# Fitting a minibinder to a nuclear transport factor 2 family protein

This site posed a problem of mixed chemistry: a binder had to cover aromatic and aliphatic side chains while accommodating the polar groups and carboxylates among them. The target was a nuclear transport factor 2 family protein from Actinomycetes, and the binder had 90 residues. Every structure and outcome here reflects a computational prediction of the interface, with nothing measured at the bench.

Target sequence: MSKNPALTGQDEAEIARLLADYAFSLDRRDWPRVVSLFTEDVSLQIAFDDYLPEAADFQGTSSGSKAVVEGLSQQFKKYDGTQHLLGASQFEVTDGGVHAVTQFVAHHHRGSDYYHTGGTYDDDLVRTPEGWKIARRALLVHWTTGSPDVALAP

Starting binder: MTLKELVEIARKNLDELKDALDKLENTDDADDKKKYKKEIVKNFTEFLENYREFIRKNRKAEETEETKKLLKEAKKLSGEVGKLFPYPFM

A model of the two together, with the target as the first chain:
């Protein structure tokens, strides 16, 4: 581990804000804001593991910030409300930026029905001229509760 | 069920999900669409239950070459399901 990872206090504050801003923007359906938090070539992936995958090979199912957010916006039309609660992140400085691991609980409601997920964001973050952004996110689903119909059926 | 049986069932659920998704995409019949959507929900639910049971049992099992192989296969299956359904969990 590098003793001088080149992270400043401002970098740490910006990264924390980036991750919190994702959760707030998603729940507010502020799709232009969500797009801005990813690199243009971002990949998102899902896996179902107990906490952290050791050998998971996350192949992107969507690539590119606009395509990813279009998919999210269509999915979120199924819900009357959502709330994403994030914990504090663990960071590791990398040659390309920062690797961040963040626990989350995501709540999805449709009427009195719900589908909640508990999981971990496994992120690669990069510094850009516009600030820190998410370049890769693997969502590790540890638990779900409620009815999958909320998420999967119209 | 054994770890091996849970992985085999998870594999079957994935195969059924792929089949139902393909059929859903290739029909414009309303009754067929409703049937295939129900099959998707059923197999997705079963996959999650079986995968969760696998992880719980594997955590308690002695680590062997066979359990390592089964865990690697289970993780691969979870990634494949995630490719089919990237957004519902976000």
């Amino acid at each position: 581990m590098s003793k001088n990872p080149a992270l400043t206090g401002q970098d740490e504050a910006e990264i924390a804000r980036l991750l919190a801003d994702y959760a707030f923007s998603l729940d507010r359906r502020d799709w232009p804001r969500v797009v801005s938090l990813f690199t243009e070539d971002v990949s998102l992936q899902i896996a179902f593991d107990d906490y952290l995958p050791e050998a998971a090979d996350f192949q992107g199912t969507s690539s590119g910030s606009k395509a990813v957010v279009e998919g999210l916006s269509q999915q979120f039309k199924k819900y009357d409300g959502t709330q994403h609660l994030l914990g504090a992140s663990q960071f590791e400085v990398t040659d390309g930026g920062v690797h961040a691991v963040t626990q989350f609980v995501a709540h999805h409601h449709r009427g009195s029905d719900y589908y909640h997920t508990g999981g971990t964001y496994d992120d690669d973050l990069v510094r850009t001229p516009e600030g820190w952004k998410i370049a890769r996110r693997a969502l590790l689903v540890h638990w779900t509760t409620g009815s999958p119909d909320v998420a999967l059926a119209p | 069920m054994t770890l091996k049986e849970l992985v085999e069932i998870a594999r079957k659920n994935l195969d059924e999900l792929k089949d139902a998704l393909d059929k859903l995409e290739n029909t414009d019949d309303a009754d067929d669409k409703k049937k295939y959507k129900k099959e998707i929900v059923k197999n997705f639910t079963e996959f999650l239950e079986n995968y969760r049971e696998f992880i719980r049992k594997n955590r308690k099992a002695e680590e062997t070459e066979e359990t390592k192989k089964l865990l690697k296969e289970a993780k691969k299956l979870s990634g494949e399901v995630g490719k089919l359904f990237p957004y519902p969990f976000m």

The binder presented helices 2 and 3 and a C-terminal loop to the target. In each round, a script mutated the current lead and the variant was compared with it.

## Helix 2 and the C-terminal loop

Round 1 combined K37H and N58Y in binder helix 2. K37 had rested on target P154, while N58 had no persistent partner. The pair was predicted to improve binding and became the current lead. H37 stayed on P154, and Y58 reached target L52. Both rings could plausibly cover nonpolar surface, but their contributions were not separated.

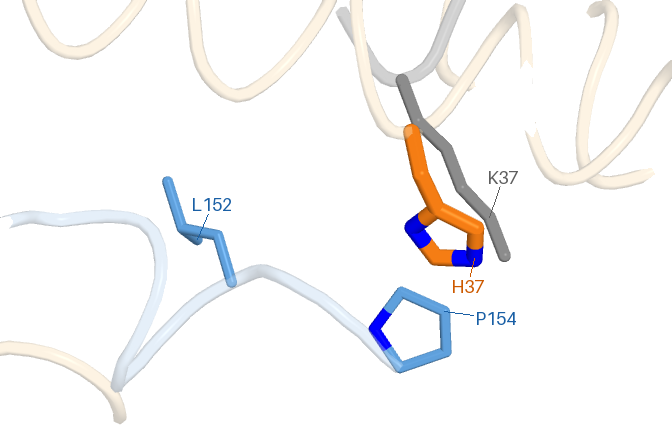
K37H beside target L152 and P154, with the old side chain gray, the new one orange and target residues blue. In every panel, a dashed line is a polar contact in that particular model; some don't hold up in repeat predictions, and the text doesn't count them.

In round 2, P88A replaced a loop proline that lay against target Q75 and L152. The calculation favored it, and it was carried forward. Alanine only grazed its neighbors, including target Q75, Y79 and L152, so added packing did not explain the gain. Removing the proline ring may have let the loop settle more comfortably.

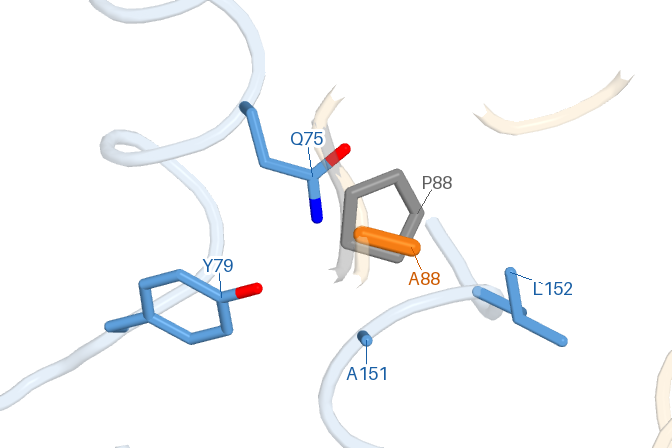
P88A with target Q75, Y79, A151 and L152.

Round 3 paired P86D with F89M. P86 had touched target T61, and F89 had nestled among target I46, F48, T117, V141 and T144. This variant was expected to reduce affinity. D86 hydrogen-bonded to target S62 but also sat against nonpolar I46. M89 kept the backbone hydrogen bond to target T117 and met Y115, while losing T144. Either a poorly solvated carboxylate or the missing aromatic ring could have been responsible.

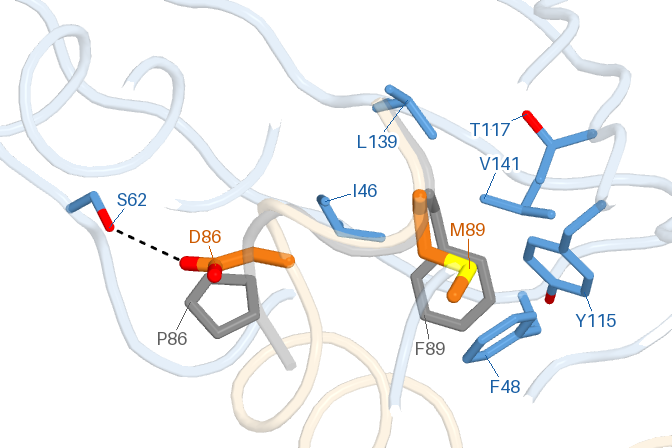
P86D and F89M with target I46, F48, S62, Y115, T117, L139 and V141.

Round 4 tested F44Y, on a helix 2 ring that contacted target P148 and L152. It ranked lower. Tyrosine preserved both contacts and added a hydrogen bond to target Y115. That bond perhaps failed to repay the cost of taking a hydroxyl out of water.

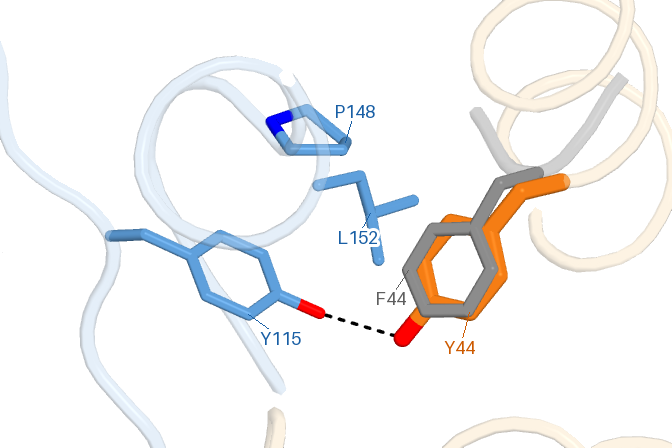
F44Y with target Y115, P148 and L152.

Round 5 introduced K83M and A88P. K83 had lain along target Q59 and T61, and A88 had only brushed the region around target Q75. The calculation disfavored the combination. M83 contacted target G60 and T61, while P88 pressed against Q75, A151 and L152. Since this undid round 2, proline was the likelier culprit, though methionine was not tested alone.

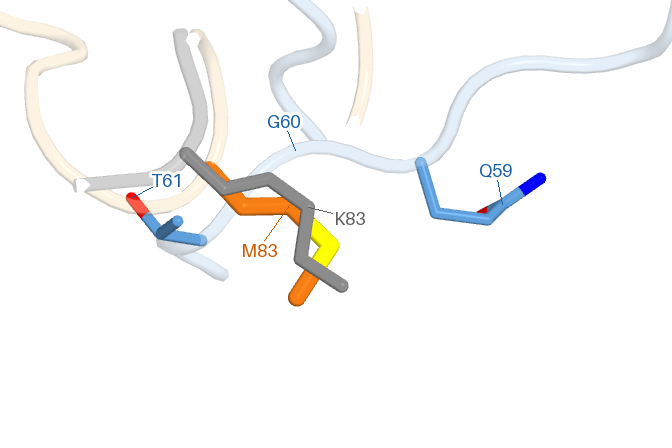
K83M with target Q59, G60 and T61.

## The helices along the target's acidic stretch

K76I, in round 6, changed a helix 3 lysine at the fringe of target D57 and Q59. The ranking was essentially unchanged, and the current lead stayed. Isoleucine was just as peripheral, suggesting that this position contributed little to the interface.

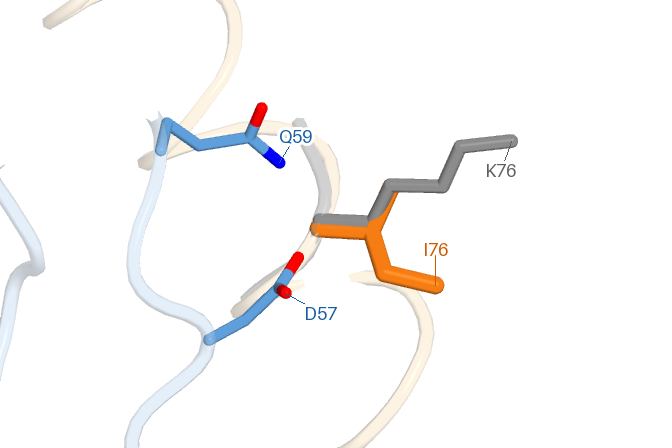
K76I with target D57 and Q59.

Round 7 brought together Y58F and G79K. Y58 had leaned on target L52, and G79 had made glancing contact with target I46, F48 and Q59. Together they were predicted to impair binding. F58 had no lasting partner, and K79 merely skimmed target I46, A47, D57 and F58. The lost L52 contact may have mattered, as may the introduction of a long, charged side chain where glycine had been.

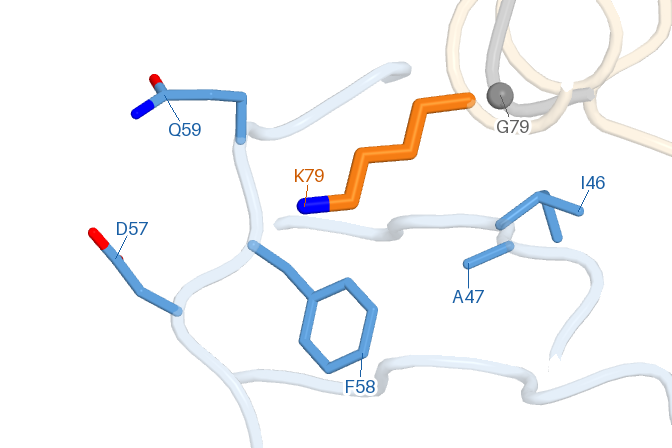
G79K with target I46, A47, D57, F58 and Q59.

## Contacts from the target's C-terminal segment to its central pocket

Round 8 made V41T in helix 2, where valine touched target D149 and L152. Predicted binding was about the same, and the mutation was not kept. Threonine hydrogen-bonded to D149 but gave up L152, apparently an even trade of packing for a polar bond.

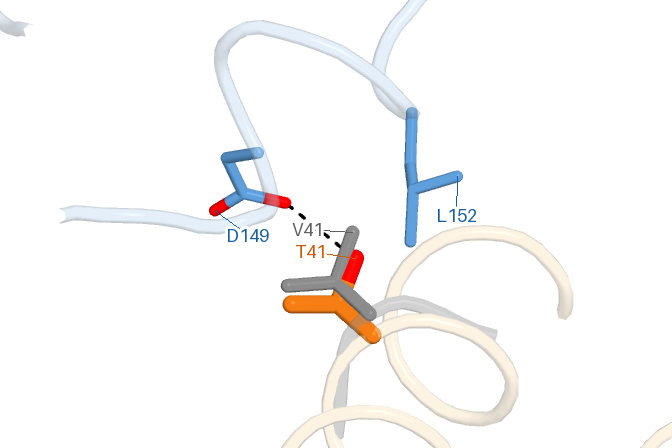
V41T with target D149 and L152.

Round 9 tried Y58Q alone, replacing the tyrosine that lay on target L52. The calculation ranked it lower. Glutamine found no stable contact, and binder L71 also came away from L52. Of the four residues seen at position 58, only tyrosine engaged the target, perhaps because it combined a broad ring with extra reach.

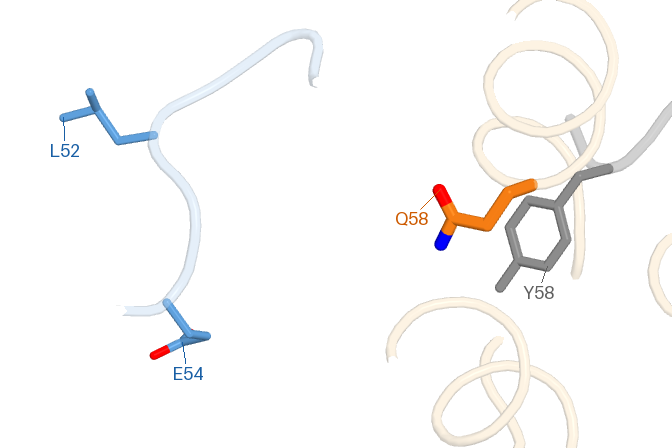
Y58Q with target L52 and E54.

In round 10, H37G accompanied Y87L. H37 had covered target P154, while Y87 had hydrogen-bonded to target S62 and filled the space among L44, V68, G71, L72 and Q75. Affinity was expected to fall. G37 scarcely reached P154, and L87 retained only G71 and L72, without the hydrogen bond. Both mutations removed contact surface, so neither could be blamed alone.

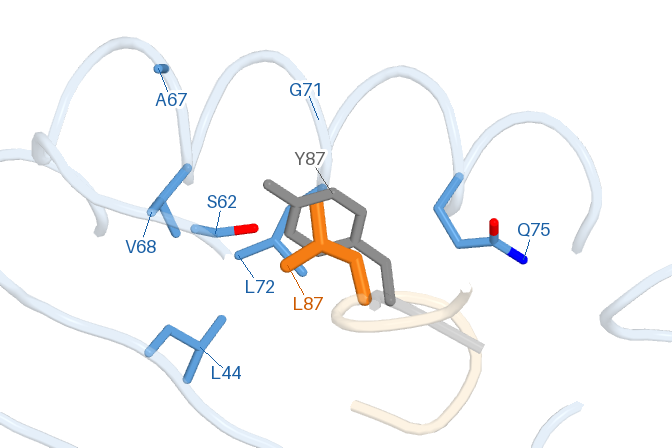
Y87L with target L44, S62, A67, V68, G71, L72 and Q75.

Round 11 joined F44Y to L71V. F44 had sat on target P148 and L152, and L71, in helix 3, on target L52 and E54. The pair was disfavored by the calculation. Y44 again bonded to target Y115, and the shorter V71 kept L52 but lost E54. Because F44Y had already ranked lower by itself, the effect of valine remained uncertain.

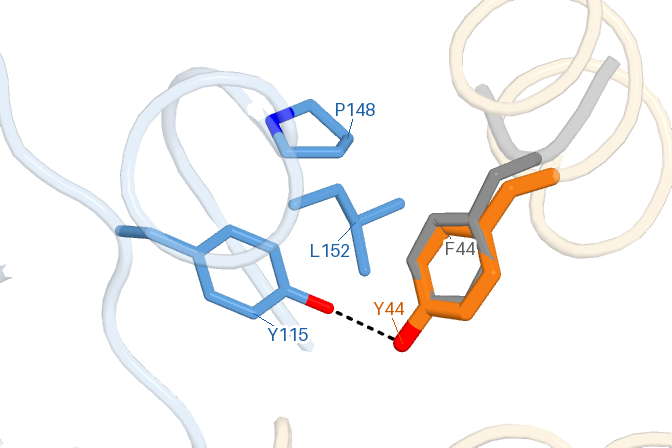
F44Y with target Y115, P148 and L152.

## Around target F48 and the neighboring carboxylates

Round 12 exchanged one base for another with K75R, at a helix 3 lysine that formed a salt bridge with target D50. The calculation showed no clear preference, so lysine stayed. Arginine lost the bridge and only skirted target L52, E54 and A55. That particular ion pair was probably worth little.

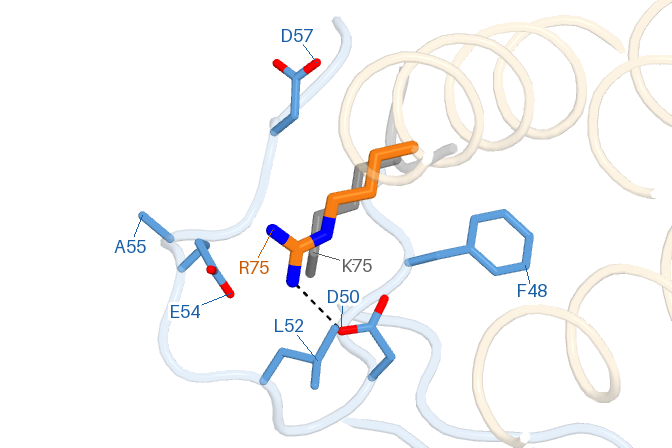
K75R with target F48, D50, L52, E54, A55 and D57.

S78A, in round 13, altered a helix 3 serine lying against target F48. It was expected to enhance affinity and became the current lead. Alanine touched the same ring, so no new partner accounted for the result. A methyl group probably suited the aromatic surface better than a hydroxyl did, and alanine also tends to stabilize helices.

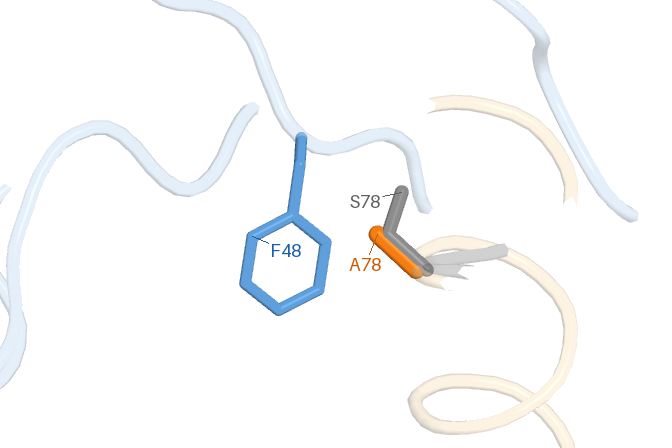
S78A with target F48.

Round 14 combined F44Y with F89Y. F44 had contacted target P148 and L152, while F89 had packed among target I46, F48, V141 and T144, its backbone bonded to T117. The variant ranked below the current lead. Y44 bonded to target Y115 as before. Y89 added packing against target T117 and L139 but lost the backbone hydrogen bond. Its hydroxyl may have displaced the loop, although F44Y alone could have explained the decline.

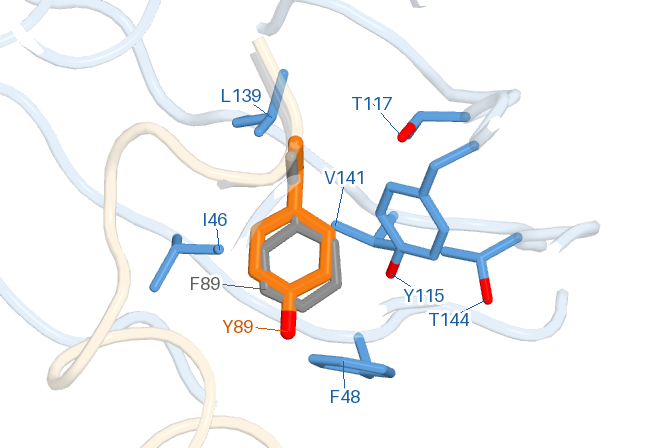
F89Y with target I46, F48, Y115, T117, L139, V141 and T144.

Round 15 made I55L in helix 2 and E63R in the following loop. I55 had touched target D50, and E63 had no consistent contact. The calculation favored the pair, and both were kept. L55 spread across target D49, D50 and A55, and R63 formed a salt bridge with target E54. Binder R56 and K75 also gained bridges to target D50 and D57, respectively, while A78 left F48. Charge complementarity offered a plausible explanation, though leucine's fit could have contributed too.

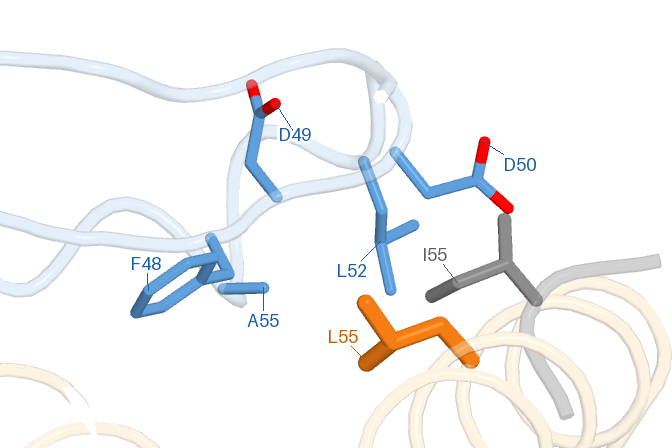
I55L with target F48, D49, D50, L52 and A55.

## What the predictions favor at this site

The best design came from round 15 and carried K37H, I55L, N58Y, E63R, S78A and P88A. It ranked far above the start, with a confidently predicted interface.

Final binder: MTLKELVEIARKNLDELKDALDKLENTDDADDKKKYHKEIVKNFTEFLENYREFLRKYRKAERTEETKKLLKEAKKLAGEVGKLFPYAFM

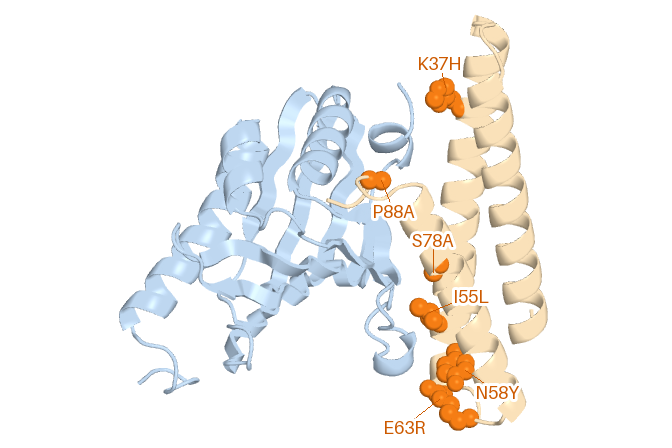
The final complex, with the target pale blue, the binder pale orange and side chains that differ from the start shown as orange spheres.

The predictions favored a binder loop anchored by large side chains: Y87 bonded to target S62, F89 against target I46, F48 and V141, and M90 against target L44, L72 and L139. Backbone hydrogen bonds from binder 89 to target T117 and from binder 90 to target H84 and H108 completed the fit. Replacements at 87 and 89 ranked lower, though always alongside another mutation, and M90 was never varied.

Along the helices, binder H37, V41 and F44 covered the target's C-terminal segment, and Y51 held target F48. The acidic stretch of target D50, E54 and D57 was met by basic binder residues at 52, 56, 63 and 75, with L55 packing alongside. Alanine was preferred at binder 78 and 88, and tyrosine at 58, although none made a steady contact in the final model.

The clearest choices to avoid, by these predictions, were tyrosine at binder 44, glutamine at 58 and proline at 88. New hydrogen bonds at 41 and 44 brought no predicted gain, whereas every favored design kept the aromatic anchors in place.